# Nanobody substitutions against a sigma-70 family sigma factor

The starting design was a 116-residue nanobody that set its three binding loops (CDR1, CDR2 and CDR3) against a largely helical face of a sigma-70 family RNA polymerase sigma factor from Alteromonadaceae. All structures and outcomes described here were computed, by predicting each complex and assessing its interface, and none was measured.

Target sequence: MDELSDELLMKRYANGDFAAFETLYKRNKGGVYRYLLRQLKQQNLAEELFQEVWSAVIDSASNYQQSAKFTTWLYRIARNKVIDQHRHLKVVSTVMADHDQVEIEDSSQDAQDRNDPPNSTSVQNDTPQQAHERAIQAEAITHCLEKLPKHQLDSFLLREESGLSLNDIAQILDVGLEAAKSRLKTAYKNLRSCLNQRDIRLKP

Starting nanobody: QVQLQESGGGLVQPGGSLRLSCAASGDVYTILKMGWYRQSPGKQRELVATITNLGKTNHVYSVKGRFTISRENAKNAWYLQMNSLKPEDTGVYYCHALSLSSFTSWGQGTQVTVSS

In silico complex, binder last:
């Protein structure tokens, strides 16, 4: 089971092998969840879309074409859900702006949602000082990711979370290979610049 | 965890009808797809019909036009309406759930016997 490709696991699932789905899900759930969380910045919304992504995978399983890699197909579904969700938030923001003053773009400062829950559980035996320093670094990364333009953030997250090749990422983004490469290069440059500035300019 | 309970099986003559019911409890909001499977004597368990939580249904060819899977969201219940029953439909019918919480959950099965 674990030696099988995602594409073969998907075919086995379509033929009634439920253990194949469990293996497929466990391989991919972490990356998909982190992609959604960092795109949406709100844990409740990321969890809702996470279930919607997997519902769409199951609903569309009979239509899956093995001509594309499963992971490419999966992240295309996830990305489409993110795009749809941003369109929804923009519509809500416009209606609320007609009513009263609402800060929509940085409402990702909701009280709890900068954590990457799967990664936080792997850190054991931190002293209080080490835990504090790690929290500062995690907050800096989240802040700097939030400053990236959407195209750069999307390219970065697809590269970091999906494990896909640059060619596959270009397919998801619907751009040429050189455009995808350029977006990634600029995303890494901007992220590094932002992190360096925060390490130098820590608040008080 | 998801728990499933079937009901509605029984003995029926060829050409008759039965309606199977499956009630779900537990982490029902994590269910992605429900299905009905059957196991005839001496055979492996086989798919009969499925319905996703988005409403897409699928029926195997041998039951198309005769069986209909459906869902009642308010009750967390799923049904298999079986019409025009044939002796080859005889078997134990199982409700199945695919979910993110427990992946696969099965009911205990309900016997359907089609015999004159």
């Amino acid at each position: 089971m674990d030696e099988l490709s995602d594409e073969l696991l998907m075919k086995r699932y379509a033929n009634g092998d439920f253990a194949a789905f469990e293996t497929l899900y466990k391989r991919n759930k972490g990356g998909v969840y982190r992609y959604l969380l960092r795109q949406l910045k709100q844990q409740n919304l990321a969890e809702e879309l996470f279930q919607e992504v997997w519902s769409a995978v199951i609903d569309s399983a009979s239509n899956y074409q093995q001509s594309a890699k499963f992971t490419t197909w999966l992240y295309r579904i996830a990305r489409n859900k993110v795009i749809d969700q941003h369109r929804h938030l923009k519509v809500v923001s416009t209606v609320m702006a007609d009513h009263d003053q609402v800060e929509i773009e940085d409402s990702s400062q909701d009280a709890q949602d900068r954590n990457d829950p799967p990664n936080s559980t792997s850190v054991q035996n931190d002293t209080p000082q080490q835990a504090h320093e790690r929290a500062i670094q995690a907050e800096a990364i989240t802040h700097c990711l939030e400053k990236l333009p959407k195209h750069q953030l999307d390219s970065f997250l697809l590269r970091e979370e999906s494990g896909l090749s640059l060619n596959d990422i270009a397919q998801i983004l619907d751009v040429g290979l050189e455009a995808a490469k350029s977006r990634l290069k600029t995303a890494y440059k901007n992220l590094r610049s932002c992190l360096n500035q925060r390490d130098i300019r820590l608040k008080p | 965890q998801v728990q499933l309970q079937e009901s509605g099986g029984g003995l029926v003559q060829p050409g008759g009808s039965l309606r199977l019911s499956c009630a779900a409890s537990g982490d029902v909001y994590t269910i992605l797809k429900m299905g009905w499977y059957r196991q005839s004597p001496g055979k492996q368990r086989e798919l009969v019909a499925t319905i996703t939580n988005l409403g897409k249904t699928n029926h195997v060819y041998s039951v198309k036009g005769r069986f209909t899977i459906s869902r009642e969201n308010a009750k967390n219940a799923w049904y298999l309406q079986m019409n025009s029953l044939k002796p080859e439909d005889t078997g134990v019918y199982y409700c199945h759930a695919l979910s993110l919480s427990s992946f696969t959950s099965w009911g205990q099965g309900t016997q359907v016997t089609v015999s004159s």

Numbering is sequential along each chain and follows no antibody scheme. Residues belong to the nanobody unless marked as the target's.

Leu32, Leu98 and Leu100 covered a hydrophobic patch formed by target Tyr13, Phe21, Tyr25, Phe50, Trp54 and Ile58. CDR2 hydrogen-bonded to target Ser55, Asp59 and Ser62, while Tyr37 and His96 rested on target Phe18. Each round modified the current lead, initially this design, and was compared with it.

## Round 1

The substitutions were p.Thr52Tyr, p.Lys56Glu and p.Leu100Met. Thr52 and Lys56 had hydrogen-bonded to target Asp59, Lys56 also to target Ser62, and Leu100 had lain against target Tyr25, Phe50 and Trp54.

The variant ranked far lower and could not be placed reliably. Glutamate beside the target's aspartate may have caused repulsion, although the substitutions were not tested separately.

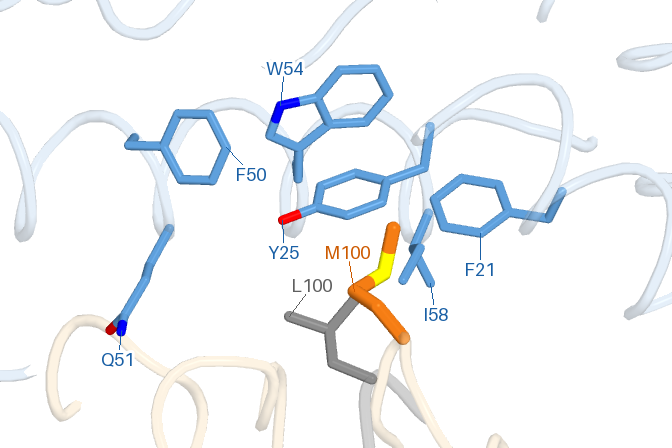
The p.Leu100Met site with target Tyr25, Phe50 and Trp54, showing the old side chain in gray, the new in orange and target residues in blue. These views use one predicted model apiece and draw its polar contacts as dashes; the text follows the consensus of the predictions, so the two can differ.

## Round 2

This round paired p.Leu32Met with p.Phe103Tyr. Leu32 had touched target Phe21, Trp54, Ser55 and Ile58, and Phe103 had touched target Glu22, Tyr25 and Lys26.

By the model, the variant was much less likely to bind. No dependable pose emerged, leaving no contacts to explain why two conservative substitutions fared so poorly.

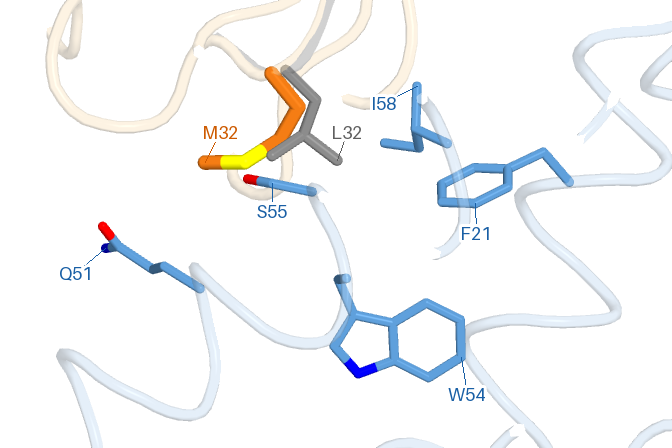
The p.Leu32Met site with target Phe21, Trp54, Ser55 and Ile58.

## Round 3

Here p.Tyr29Trp joined p.Leu32Met and p.Phe103Tyr, again on the starting design. The backbone of Tyr29 had hydrogen-bonded to target Gln51.

The result was a far poorer predicted binder with an uncertain pose. The larger ring at position 29 did not rescue the pair.

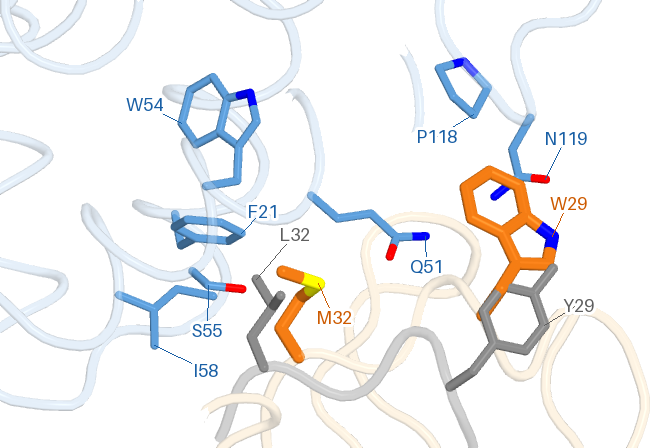
The p.Leu32Met and p.Tyr29Trp sites with target Gln51, Trp54 and Pro118.

## Round 4

The next variant carried p.Asn53Arg and p.Thr104Ser. Asn53 had hydrogen-bonded to target Ser55, whereas Thr104 had only grazed target Phe18.

It ranked higher and became the current lead. Arg53 merely brushed target Gln51 and Ser55, but Ser104 settled against target Phe18, and Phe103 reached target Phe21. Tyr37 left target Phe18, and Lys56 lost its bond to target Ser62. A closer fit of CDR3 may have outweighed these losses.

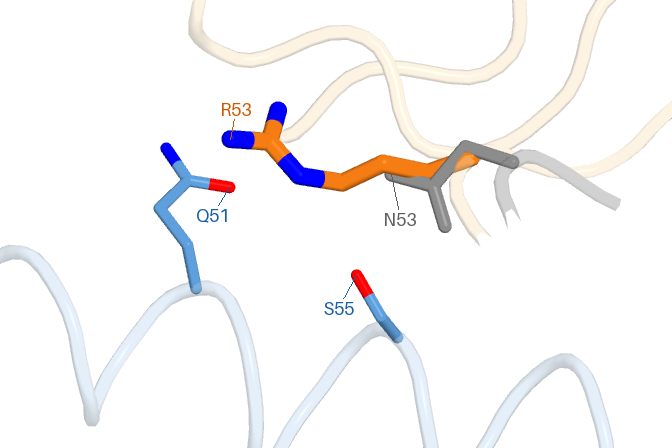
The p.Asn53Arg site with target Gln51 and Ser55.

## Round 5

The substitutions p.Arg53Lys, p.Leu100Met and p.Ser104Thr were combined. Arg53 had made only light contact, Leu100 had met target Phe21, Tyr25, Gln51 and Trp54, and Ser104 had met target Phe18.

The combination was expected to hurt considerably. The nanobody shifted, with Lys53 forming a salt bridge to target Glu47 and Met100 packing against target Tyr33, Phe50 and Pro118. Thr104 had no stable partner, Leu32 left target Trp54, and Thr52 lost its bond to target Asp59. The new contacts apparently could not replace the original anchors.

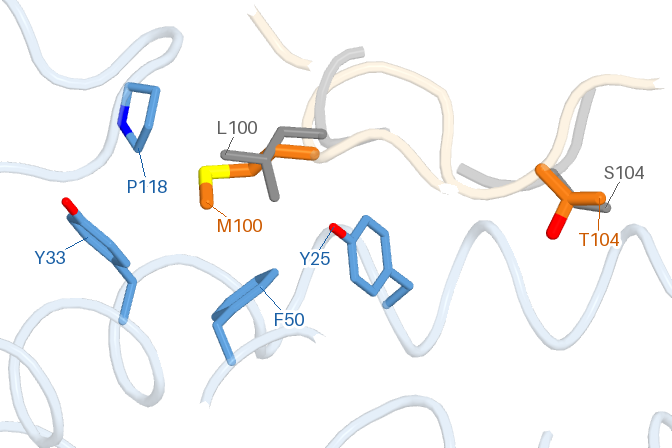
The p.Leu100Met and p.Ser104Thr sites with target Tyr25, Tyr33, Phe50 and Pro118, the old binder superposed on the new pose.

## Round 6

This variant combined p.Leu32Met, p.Lys33Glu and p.Phe103Tyr. Leu32 had contacted target Trp54 and Ile58, Lys33 target Tyr13 and Ile58, and Phe103 target Phe21, Glu22, Tyr25 and Lys26.

It was a better predicted binder, and all three substitutions were carried forward. Met32 added contact with target Ser55, Glu33 kept Ile58 without the hydrogen bond to Tyr13, and Tyr103 kept all its target partners except Phe21. These modest changes did not clearly explain the gain. The same Met32 and Tyr103 had fared badly in round 2, so their effect probably depended on Glu33, the round 4 substitutions or both.

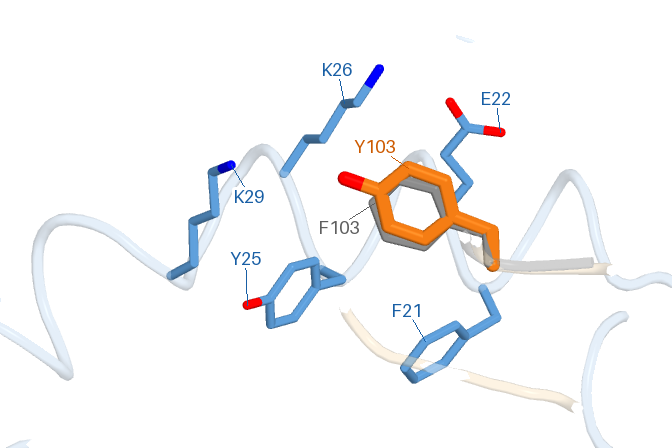
The p.Phe103Tyr site with target Glu22, Tyr25 and Lys26.

## Round 7

The substitutions were p.Leu54Tyr, p.Ser99Pro and p.Tyr103Arg. Leu54 had rested on target Ser55 and Asp59, Ser99 had skimmed target Phe21, and Tyr103 had spanned target Glu22, Tyr25 and Lys26.

The design ranked far below the current lead, with no reliable placement. Proline may have distorted CDR3, or the ring at position 103 may have been missed.

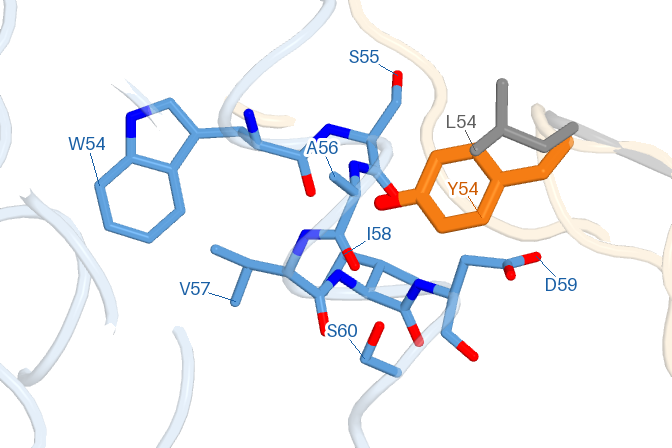
The p.Leu54Tyr site with target Ser55 and Asp59, the variant superposed on the earlier pose.

## Round 8

Next came p.Thr30Asp, p.Leu54Ser and p.Ser104Trp. Thr30 had lightly touched target Gln51, Leu54 had covered target Ser55 and Asp59, and Ser104 had adjoined target Phe18.

Binding was much less likely, by the model. Asp30 remained peripheral, Ser54 hydrogen-bonded to target Asp59, and Trp104 packed against target Phe18. Met32 moved off target Trp54 toward Gln51. Lost hydrophobic packing at positions 32 and 54 may have cost more than the new contacts returned.

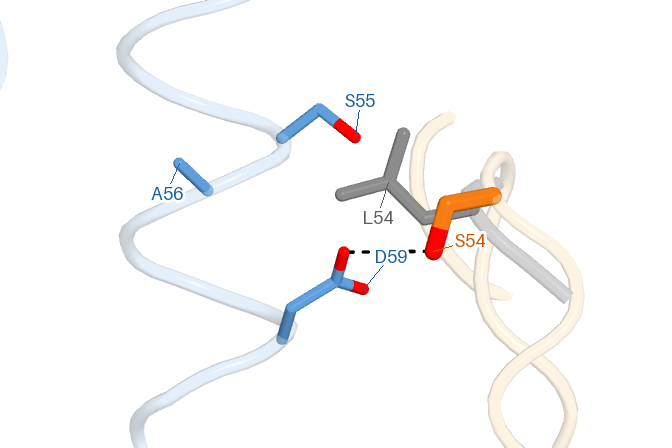
The p.Leu54Ser site with target Ser55 and Asp59.

## Round 9

This round tested p.Met32Leu, p.Leu54Arg and p.Tyr103Leu. Met32 had lain against target Trp54, Ser55 and Ile58, Leu54 against target Ser55 and Asp59, and Tyr103 against target Glu22, Tyr25 and Lys26.

A much poorer predicted binder resulted. Leu32 kept the same partners, but Arg54 approached the like-charged target Lys81, and Leu103 no longer reached target Lys26. Leu98 and Leu100 also lost target Ile58 and Phe21, respectively. Repulsion and looser CDR3 packing were both plausible causes.

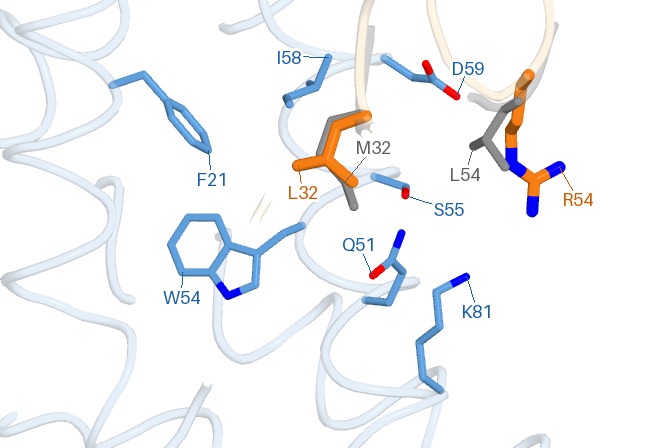
The p.Met32Leu and p.Leu54Arg sites with target Trp54, Ile58, Asp59 and Lys81.

## Round 10

The variant carried p.Tyr29Trp, p.Thr30Gly and p.Ser101Arg. Tyr29 and Thr30 had only brushed target Gln51, and Ser101 had lacked a consistent partner.

These substitutions were expected to help, and the variant became the current lead. Trp29 packed against target Phe50, Gln51 and Pro118, the Gly30 backbone hydrogen-bonded to target Gln51, and Arg101 reached target Asn119. Glu33 and Arg53 gained bonds to target Tyr13 and Ser55, respectively, although Arg53 lost one to target Gln51. Underused edge positions had apparently widened the interface, but no single substitution could be credited.

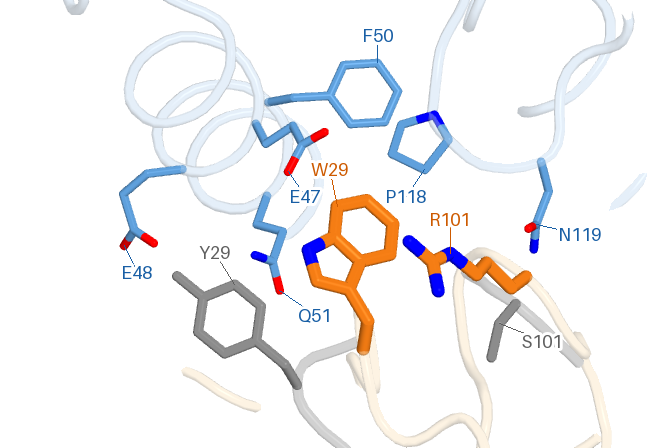
The p.Tyr29Trp and p.Ser101Arg sites with target Phe50, Gln51, Pro118 and Asn119.

## Round 11

The substitutions were p.Thr52Leu, p.Arg53Ile and p.Leu100Phe. Thr52 and Arg53 had hydrogen-bonded to target Asp59 and Ser55, respectively, and Leu100 had sat among target Phe21, Tyr25, Phe50 and Trp54.

This design ranked far lower, and its pose was unresolved. Leucine and isoleucine side chains cannot form those bonds, and phenylalanine may have crowded the aromatic pocket.

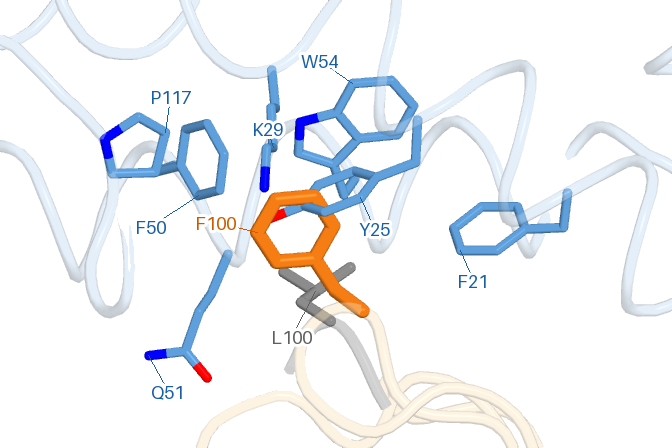
The p.Leu100Phe site with target Phe21, Tyr25, Phe50 and Trp54, the variant superposed on the earlier pose.

## Round 12

CDR2 received p.Thr52Arg, p.Arg53Thr and p.Lys56Asn. The original residues had hydrogen-bonded to target Asp59, Ser55, and both Asp59 and Ser62, respectively.

The model made binding far less likely. Arg52 bonded to the backbone of target Ile58, Thr53 scarcely reached target Ser55, and Asn56 held target Asp59 but not Ser62. Trp29, Gly30 and Arg101 also lost contacts gained in round 10, suggesting that CDR2 helped position the other loops.

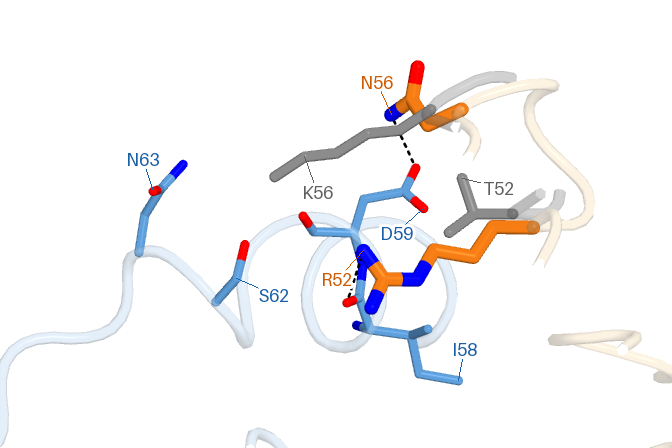
The p.Thr52Arg and p.Lys56Asn sites with target Ile58, Asp59 and Ser62.

## Round 13

CDR3 received p.Leu98Met, p.Arg101Gly and p.Tyr103Asn. Leu98 had contacted target Tyr13, Phe18 and Phe21, Arg101 target Asn119, and Tyr103 target Glu22, Tyr25 and Lys26.

The set was expected to hurt severely, and no trustworthy pose was found. Shrinking two large side chains probably removed too much contact surface.

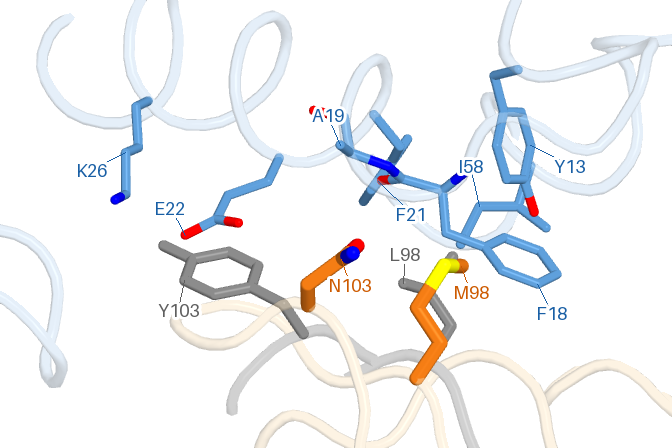
The p.Leu98Met and p.Tyr103Asn sites with target Tyr13, Phe18, Phe21, Glu22 and Lys26.

## Round 14

This round introduced p.Arg53Ser, p.Leu98Lys and p.Leu100Arg. Arg53 had engaged target Gln51 and Ser55, and both leucines had occupied the aromatic patch around target Phe21.

The variant was a far poorer predicted binder and lacked a well-defined pose. Burying positive charges in a hydrophobic surface was a likely cause.

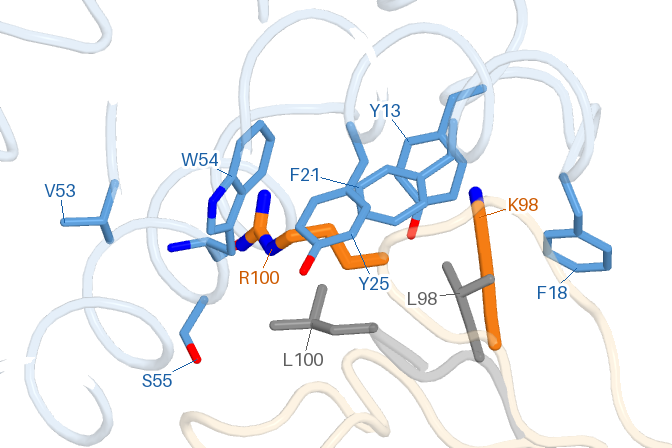
The p.Leu100Arg and p.Leu98Lys sites with target Tyr13, Phe21, Tyr25 and Trp54, the variant superposed on the earlier pose.

## Round 15

The pair p.Leu100Glu and p.Tyr103Trp replaced residues that had both touched target Tyr25, with Leu100 also meeting target Phe21, Phe50 and Trp54.

It ranked far lower, without a dependable placement. A carboxylate probably suited the aromatic pocket poorly, although the tryptophan may also have contributed.

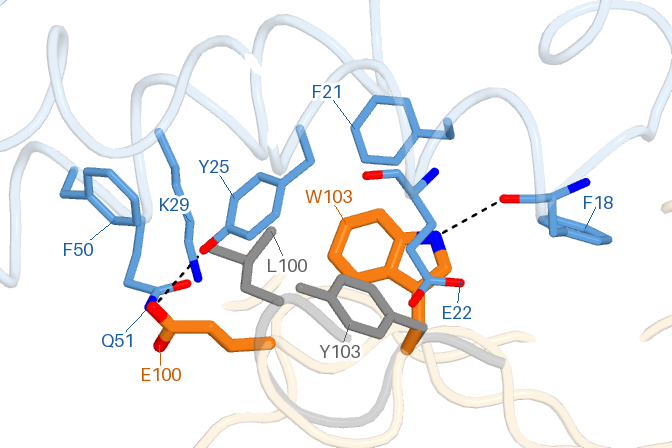
The p.Tyr103Trp and p.Leu100Glu sites with target Phe21, Glu22, Tyr25 and Phe50.

## Round 16

The substitutions p.His96Lys and p.Ser104Tyr altered two residues that had rested on target Phe18.

The design was less likely to bind, by the model, though the drop was smaller than in other losing rounds. Lys96 barely reached target Phe18, while Tyr104 packed against it and hydrogen-bonded to its backbone. Leu98 lost target Tyr13 and Phe18, which may have outweighed new hydrogen bonds elsewhere in CDR3.

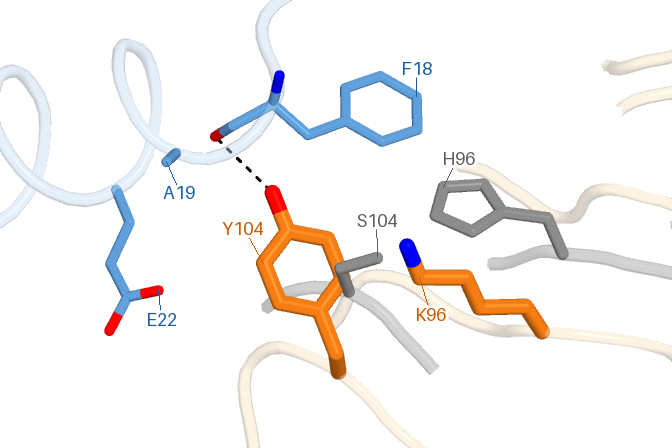
The p.Ser104Tyr and p.His96Lys sites with target Phe18, Ala19 and Glu22.

## Round 17

The variant carried p.Gly30Val and p.Tyr103Met. The Gly30 backbone had bonded to target Gln51, and Tyr103 had covered target Glu22, Tyr25 and Lys26.

It ranked far below the current lead. Val30 touched target Gln51 without the hydrogen bond, and Met103 exchanged target Lys26 for Phe21. Leu98 and Leu100 lost target Phe18 and Phe50, respectively, suggesting that changes at the edges had loosened the core.

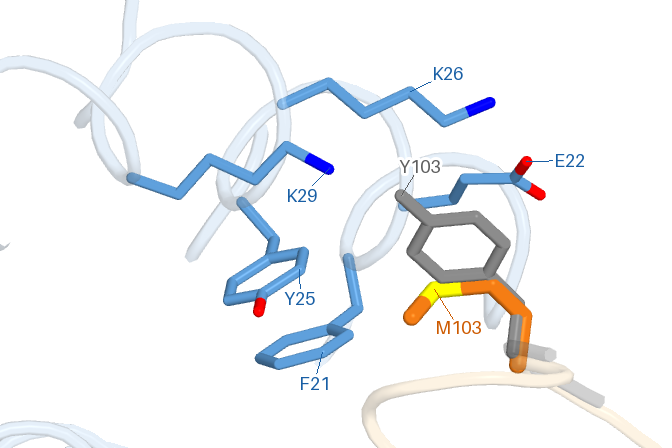
The p.Tyr103Met site with target Phe21, Glu22, Tyr25 and Lys26.

## The final design and what the target favors

The round 10 design was the best overall, ranking far above the start with a confidently predicted interface. It carried p.Tyr29Trp, p.Thr30Gly, p.Leu32Met, p.Lys33Glu, p.Asn53Arg, p.Ser101Arg, p.Phe103Tyr and p.Thr104Ser.

Final nanobody: QVQLQESGGGLVQPGGSLRLSCAASGDVWGIMEMGWYRQSPGKQRELVATITRLGKTNHVYSVKGRFTISRENAKNAWYLQMNSLKPEDTGVYYCHALSLRSYSSWGQGTQVTVSS

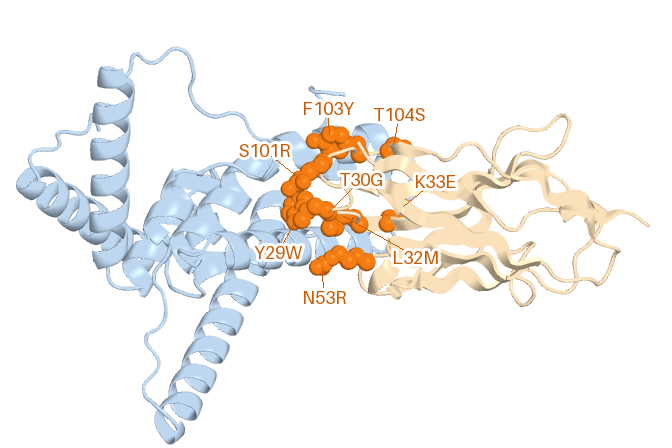
The whole final complex, with the target in pale blue, the binder in pale orange and side chains that differ from the start as orange spheres.

The predictions favored a hydrophobic core, with Leu98 and Leu100 on the target's aromatic patch and Met32 against target Trp54 and Ile58. Beside it, they favored a ring at position 103 across target Glu22, Tyr25 and Lys26, and His96 with a small Ser104 at target Phe18. At target Ser55, Asp59 and Ser62, they favored the hydrogen-bond donors Thr52, Arg53 and Lys56, with Leu54 supplying packing. Glu33 bonded to target Tyr13, while Trp29, Gly30 and Arg101 extended the interface to target Gln51, Pro118 and Asn119.

The predictions disfavored variants with charges at positions 98 or 100, an acid at 56, arginine at 54, bulky rings at 104 or a nonaromatic residue at 103. Because substitutions were always tested in groups, these preferences remained inferences that could depend on the surrounding sequence.